Client: The target is a NIPSNAP domain-containing protein from Gammaproteobacteria, possibly a single domain of it. The site combines a helical stretch with a neighbouring strand.

Target sequence: MQKRLTKWFLTALALSFSLGASAEVLEVYNWKAHPGKAQQMYDTMAKAKAIQESVGISVDVFNLQVGSDMTVDYVLRFDSMADWGAKKDAINTNPKWMALWAESSAAGNADLQSSLVGINLDPSIMADDFDNLVVYNVFVWQPSPGQAANLVARMIEAKAIHEDLGARIDIYSEGVGGTGNYHYVISAKSWTELAAVNTRMSESKAWSAFQAANDPNAATLIRSFSGQRAPL

Starting minibinder, 82 residues: KITPEELDRFLREFRRELREDLARAGSEEELAQVFYAYMNFVQNLYLDQNRRYGLDDRSQELFREAIRAVGAEYLRALKEMS

This is the structural model for those sequences.
């Protein structure tokens, strides 16, 4: 038993860890419900959220809309990489969590589409700095070889410009589960507020000048999509 | 890339070992360790193979069956222990 358990466990552990900064860390699990099973998936997610919150994990659920195949992001947030490790240990030994995970797996109502760790580039952001954010647009950028540091510097500068226009911006580097891309997230309390921010960006001379200086070969936009907080 | 026939054989062995390891577990903690190891393995293998190659319908169903089995067999073993 122990040798077989070690065999399967060590194979799973071959998926390496990246140690991150002390900023907010997230895990994102993207799910697609089987036809006719969406409500059962949401019911399971509500139960999962309650259990994970009982051990101090911040959980948000988002319906992905434009740019997605109508999937759902189940998002866990942590205050730091150290908090991530401690709370992962706590949840993975929680009997209610193990039972729910086994029950939902046996029921088979949804397929996992992807999962990844994201590390916020702003060390001042904590897991509870997202409670009032309801909608977002995400832009996933793949840096050209050797251009990651340049892309990060440009994103940080873009963030400052957008924040002067009243936007909420979060930039994530991909950790485990990702392929080295960067996620630029524009969030708001409503679609109306997001639209107003987008309008101010389109009218901004500072933003236009910044964009005019961009090197079009430094990175590729590989994906963009929108999401809205599910009422869980 | 693994063929559906190769995948089927592999997942039958996976499920056989799962049942044996659950049967040998002497505590709820050991049952949970078996569940965690097998579920993480099969979910990660599914994601890896689907992302790299795209799974045909048969291979997709074989993975779904294996994932359901990890959950169902753990619950059965847990109930029998209590």
């Amino acid at each position: 038993m122990q040798k077989r358990l070690t065999k399967w466990f060590l194979t799973a552990l071959a998926l390496s860890f990246s140690l991150g900064a002390s900023a907010e860390v997230l895990e994102v699990y993207n799910w697609k419900a089987h036809p006719g099973k969406a409500q059962q998936m949401y019911d399971t997610m509500a139960k999962a959220k309650a259990i994970q919150e009982s051990v101090g994990i911040s959980v948000d659920v988002f319906n992905l809309q434009v740019g997605s195949d109508m999937t759902v992001d189940y998002v866990l947030r942590f205050d730091s990489m150290a908090d991530w490790g401690a709370k992962k240990d706590a949840i993975n030994t929680n009997p209610k969590w193990m039972a729910l995970w086994a029950e939902s797996s046996a029921a088979g109502n949804a397929d996992l589409q992807s999962s990844l760790v994201g590390i916020n580039l702003d060390p001042s952001i904590m897991a509870d700095d997202f409670d009032n954010l309801v909608v977002y647009n995400v832009f996933v950028w793949q840096p050209s070889p050797g251009q990651a540091a340049n892309l990060v510097a440009r994103m940080i500068e873009a963030k400052a410009i957008h924040e002067d226009l009243g936007a909420r911006i979060d930039i994530y580097s991909e950790g485990v589960g990702g392929t080295g891309n960067y996620h630029y997230v524009i969030s708001a309390k409503s679609w109306t507020e997001l639209a107003a921010v987008n309008t101010r960006m389109s009218e901004s001379k500072a933003w236009s000048a910044f964009q005019a200086a961009n090197d079009p070969n430094a990175a590729t936009l590989i994906r963009s999509f929108s999401g809205q907080r599910a009422p869980l | 890339k693994i063929t559906p026939e190769e995948l089927d054989r592999f997942l039958r062995e996976f499920r056989r070992e799962l049942r044996e390891d659950l049967a040998r577990a002497g505590s709820e903690e050991e049952l949970a360790q078996v569940f965690y190891a097998y579920m993480n393995f099969v979910q990660n293998l599914y994601l890896d193979q689907n992302r790299r190659y795209g799974l045909d319908d048969r291979s997709q169903e074989l993975f779904r069956e294996a994932i359901r089995a990890v959950g169902a067999e753990y619950l059965r073993a847990l109930k029998e222990m209590s």

Consultant: All the structures and effects here come from computation, not experiment.

Client: What would you expect from N44F, L47Q and Y74W? Binder L47 rests against target L112 and Q113, Y74 meets A102, and N44 has no regular partner.

Consultant: Expect much weaker binding, with no reliable docking. A polar glutamine may weaken the strand contact, or tryptophan may crowd A102. The start remains the parent sequence.

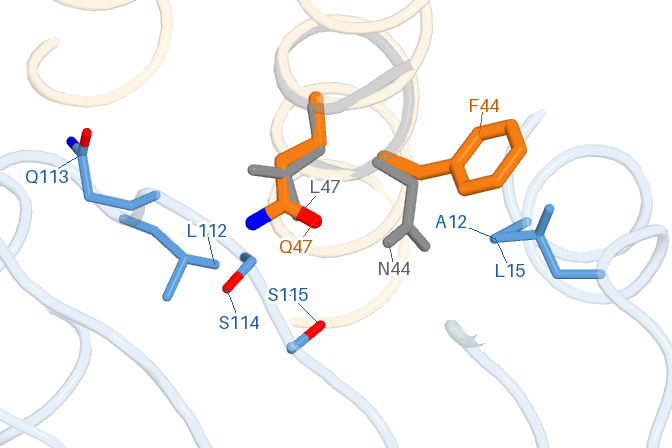
L47Q and N44F are overlaid on the parent pose near target L112 and Q113, with old side chains gray, new ones orange and target residues blue. Throughout, dashed lines are the polar contacts of just the one model drawn; the description keeps to bonds found in a majority of the models.

Client: Is F35Q with R51K worth pursuing? F35 nestles against target M98, W101 and A102, while R51 grazes S115 and G177.

Consultant: No, it is predicted to bind far worse and lacks a convincing placement. Glutamine probably suits that nonpolar patch poorly.

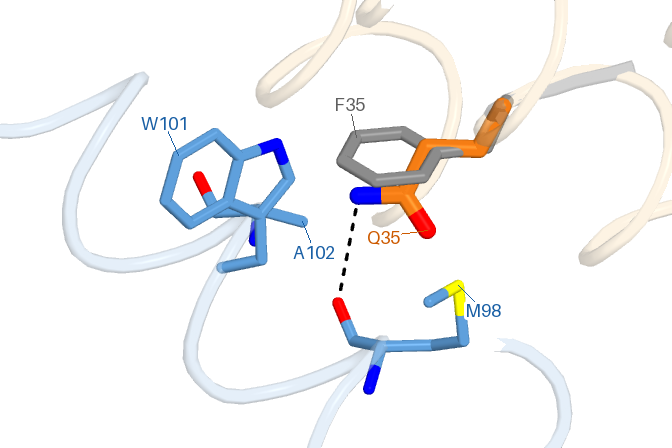
F35Q is shown beside target M98, W101 and A102.

Client: Is F35Y with Q60Y a downgrade? F35 covers that same patch, and Q60 just brushes target D111.

Consultant: Yes, a large predicted downgrade. Y35 keeps its neighbours and hydrogen-bonds to target S105 and the W101 backbone, while Y60 bonds to D111. Binder R64, however, trades its D111 salt bridge for hydrogen bonds to H34 and the G108 backbone. The added bonds may not repay the lost charge pair or the cost of burying hydroxyls.

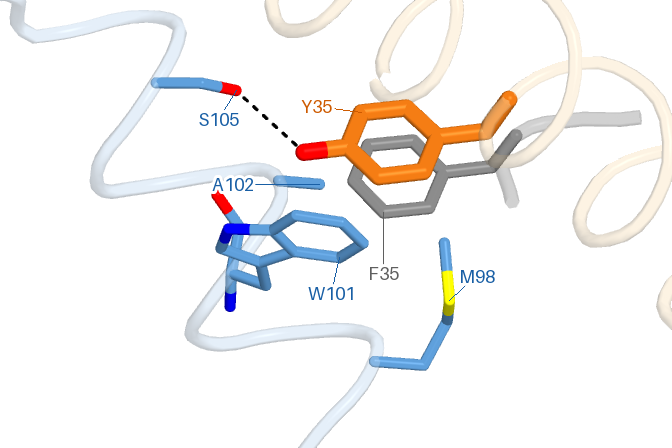
F35Y is shown with target M98, W101, A102 and S105.

Client: Do R24E, F35Y and Y74L improve affinity? F35 and Y74 share target A102, while R24 makes no lasting contact.

Consultant: No, predicted affinity is far poorer, with no dependable binding mode. Changing two aromatics may spoil the fit against the target helix.

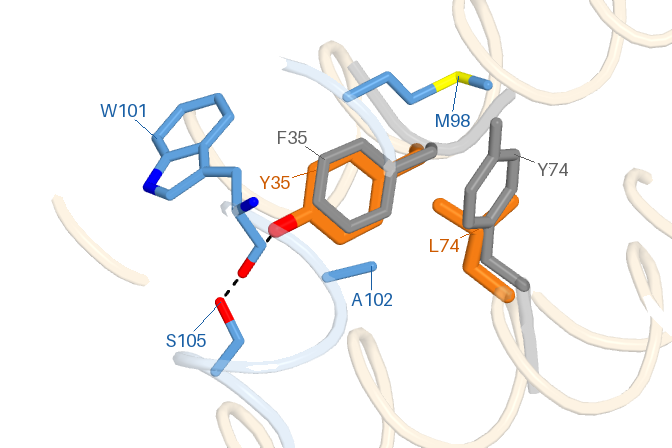
F35Y and Y74L appear near target W101 and A102.

Client: What should I expect from A25I, E30W and G71W? Of these, only G71 reaches the target, skimming A102, S105 and A106.

Consultant: Expect far weaker binding and no settled pose. Glycine, having no side chain, probably lets binder helix 3 approach more closely than tryptophan allows.

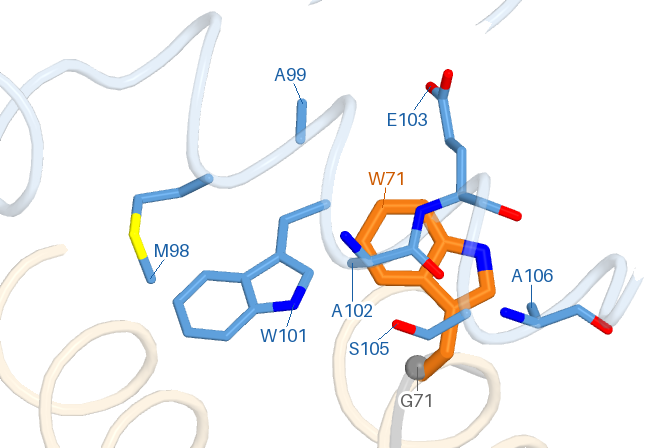
G71W is overlaid on the parent pose beside target A102, S105 and A106.

Client: Is G71S, at that same spot, worth pursuing with N44F at a noncontacting position?

Consultant: No, modelled binding is far worse and the docking uncertain. Even serine may be too large, although N44F, shared with the first mutant, could also be responsible.

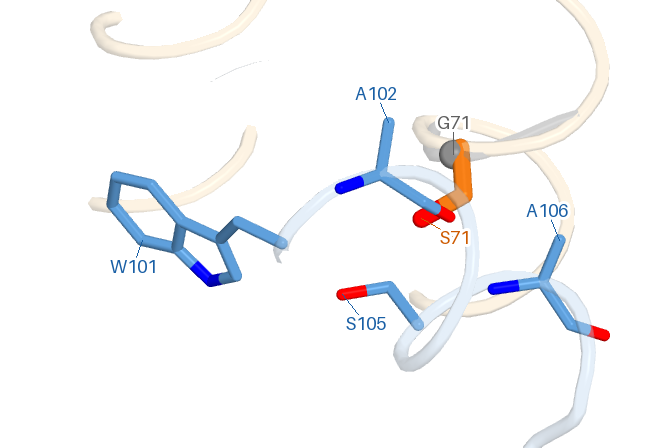
G71S is overlaid on the parent pose near target A102 and S105.

Client: Would A37L, N40W and R64H be a downgrade? R64 forms the salt bridge with target D111, N40 grazes W101, and A37 has no stable contact.

Consultant: Yes, a steep one in the predictions, without a credible complex. Histidine is shorter and mostly neutral, so it probably cannot replace the bridge.

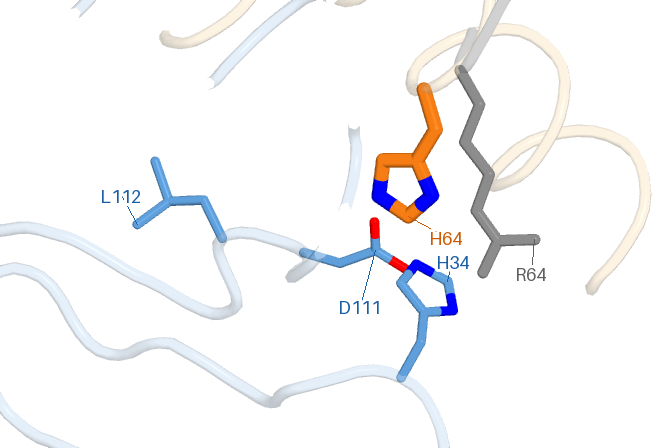
R64H is shown with target H34, D111 and L112.

Client: Do R24Q, Q33E and R64T give better affinity? Among these, only R64 consistently touches the target, at D111.

Consultant: No, computed affinity is much poorer, and no clear pose emerges. Losing the positive charge opposite D111 is again a plausible cause.

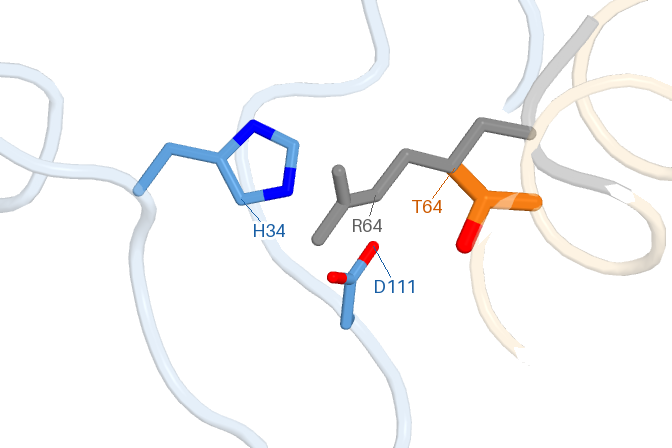
R64T appears beside target H34 and D111.

Client: What would F10M with G71M do? F10 lacks a target partner, and G71 lies lightly against the target helix.

Consultant: Expect much weaker binding, with no trustworthy placement. Methionine may push the two helices apart.

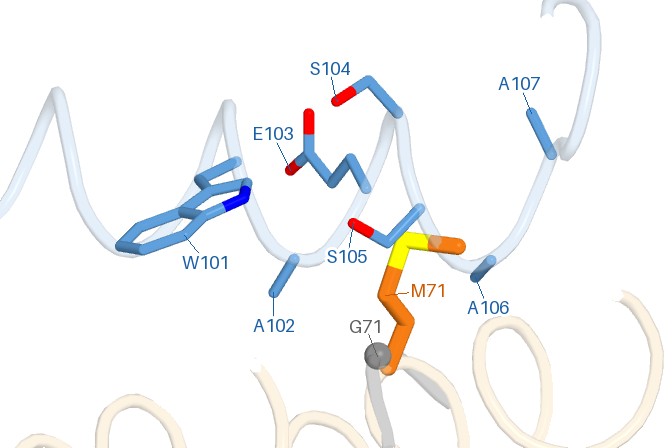
G71M is overlaid on the parent pose near target A102, S105 and A106.

Client: Is E17A with R64Y worth pursuing? E17 makes no regular contact, while R64 pairs with target D111.

Consultant: No, it is predicted to bind far worse, its docking unresolved. Tyrosine offers bulk but no positive charge, which D111 seems to favor.

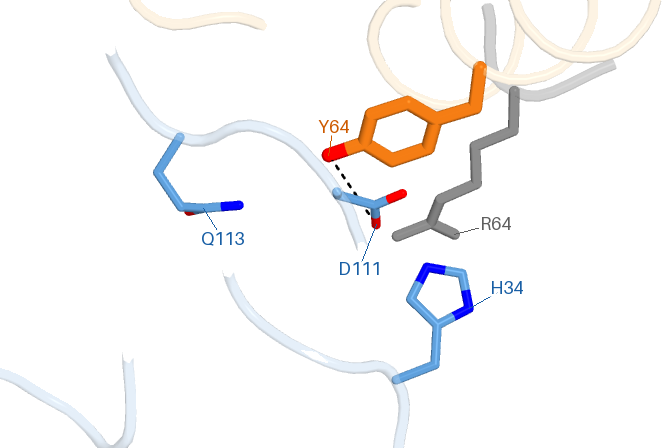
R64Y is shown with target H34, D111 and Q113.

Client: Should A32M, Y36F and Y46K count as a downgrade? A32 grazes target M98, Y36 touches W101 and hydrogen-bonds to N92, and Y46 brushes D111 and L112.

Consultant: No, a predicted upgrade, and this mutant becomes the parent sequence. M32 lies against T93 and M98. F36 gives up the hydrogen bond but contacts N92, M98 and W101, and K46 forms a salt bridge with D111. Broader nonpolar packing and charge pairing may both help, but the pose also shifts, and no substitution can be credited alone.

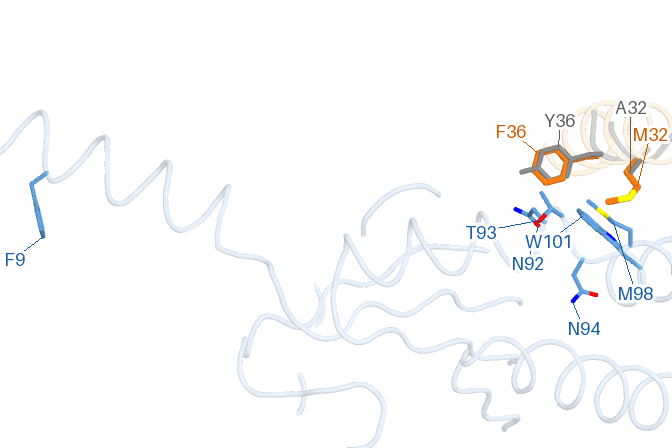
Y36F and A32M are shown with target N92, T93, M98 and W101.

Client: Does F35I with K46M improve on that parent's affinity? F35 sits on target M98, W101 and A102, and K46 pairs with D111.

Consultant: No, predicted affinity is far poorer, with no reliable arrangement. Removing both a flat ring and a charge probably weakens the helix and strand contacts together.

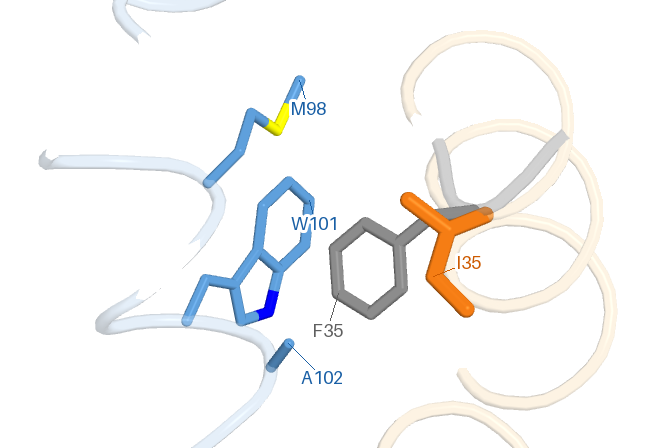
F35I is overlaid on the parent pose beside target M98, W101 and A102.

Client: What would you expect from M32N, G71W and L75Y? M32 contacts target T93 and M98, G71 skims the helix, and L75 meets A102 and E103.

Consultant: Expect far weaker binding and an uncertain pose. Asparagine may sacrifice nonpolar contact, while two large rings probably crowd the target helix.

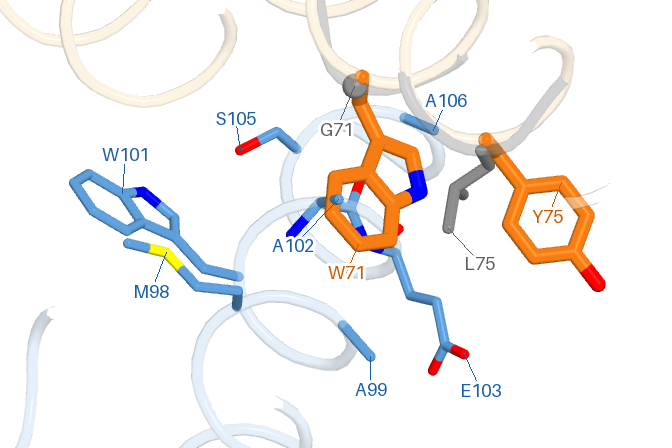
G71W and L75Y are overlaid on the parent pose near target A102, E103 and A106.

Client: Is R68H with G71L worth pursuing? R68 lies along target A106 and G108, and G71 just reaches A102, S105 and A106.

Consultant: No, computed binding is far worse, without a convincing fit. Crowding at position 71 could explain it, as could histidine's shorter reach.

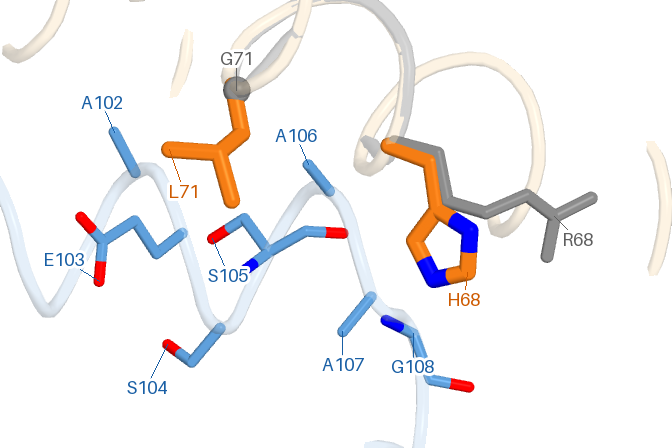
G71L and R68H are overlaid on the parent pose near target S105, A106 and G108.

Client: Are R68Y, G71V and L75T a downgrade? The original residues line the target stretch from A102 to G108.

Consultant: Yes, a severe predicted downgrade, with no secure docking. Valine may not fit the gap, and the other substitutions may disturb the packing on either side.

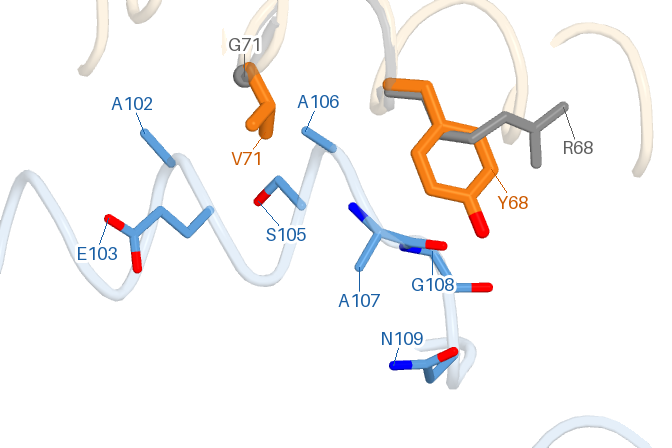
R68Y and G71V are overlaid on the parent pose beside target A102, A106 and G108.

Client: Does R15I with Q60L give better affinity? R15 has no persistent contact, and Q60 only brushes target D111.

Consultant: Yes, predicted affinity is better, and both substitutions join the parent sequence. Neither new side chain holds a target contact, so the contacts do not explain the gain.

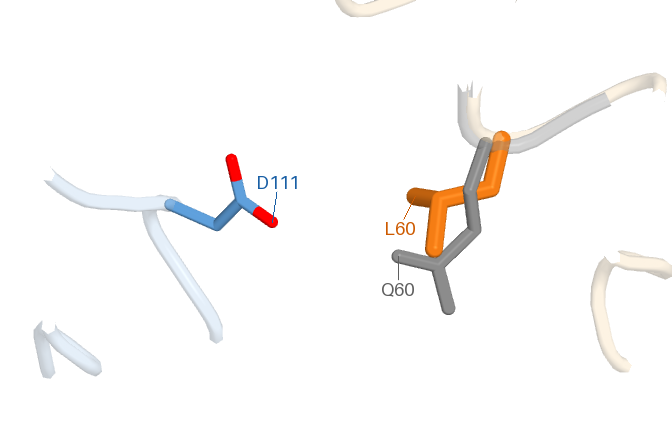
Q60L is shown with target D111.

Client: What should K1G, E28I and Q49I do? E28 grazes target P95, and the others have no regular partners.

Consultant: Expect roughly unchanged binding, so the parent sequence stays. None of the new residues engages the target consistently, which may be why they matter little.

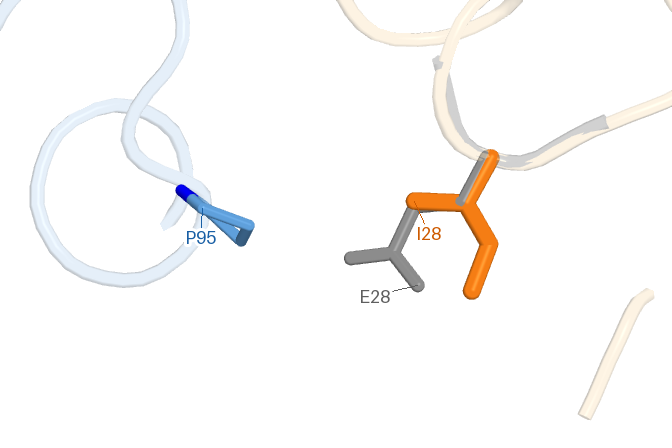
E28I is shown with target P95.

Client: Is F35W with M39W worth pursuing? Both original residues touch target W101, and F35 also meets M98 and A102.

Consultant: No, it is predicted to bind far worse. Those contacts persist, W35 also reaches target S105, and the backbone of binder I67 hydrogen-bonds to S105. The contacts do not explain the loss, though two tryptophans may strain the fit.

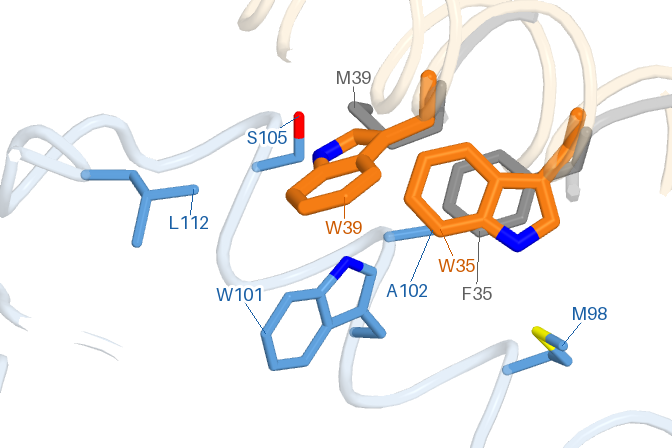
F35W and M39W appear with target M98, W101, A102 and S105.

Client: Which design is best overall?

Consultant: The one carrying R15I, A32M, Y36F, Y46K and Q60L. It is predicted to bind far better than the start, and its interface is modelled with confidence.

Final sequence: KITPEELDRFLREFIRELREDLARAGSEEELMQVFFAYMNFVQNLKLDQNRRYGLDDRSLELFREAIRAVGAEYLRALKEMS

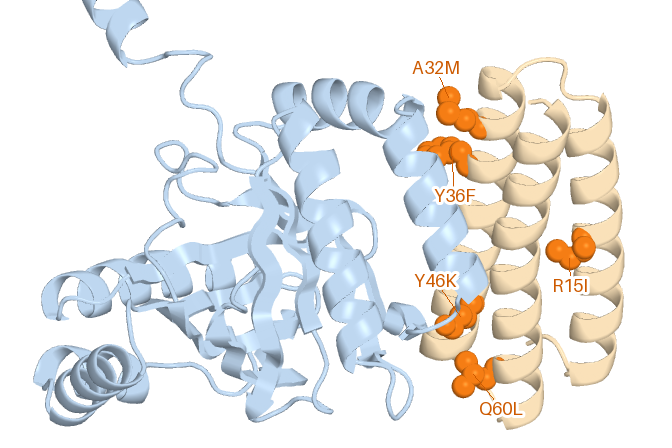
The final complex shows the target in pale blue and the binder in pale orange, with side chains that differ from the start as orange spheres.

Client: What does this target want from a binder?

Consultant: The predictions favor a nonpolar face on binder helix 2, with M32, F35, F36 and M39 covering the patch around target M98 and W101, while Q43 and L47 meet the strand at L112. They also favor a long, positive side chain opposite target D111. R64 supplies it, whereas the K46 bridge is not among the final design's main contacts. On binder helix 3, they favor glycine at 71, flanked by long R68, aromatic Y74 and nonpolar L75 along target A102 to G108.

Every mutant combines substitutions, so these preferences are inferences. With that caution, the predictions argue against adding a side chain at 71, removing the charge at 64, or replacing F35, even with another aromatic that makes more contacts.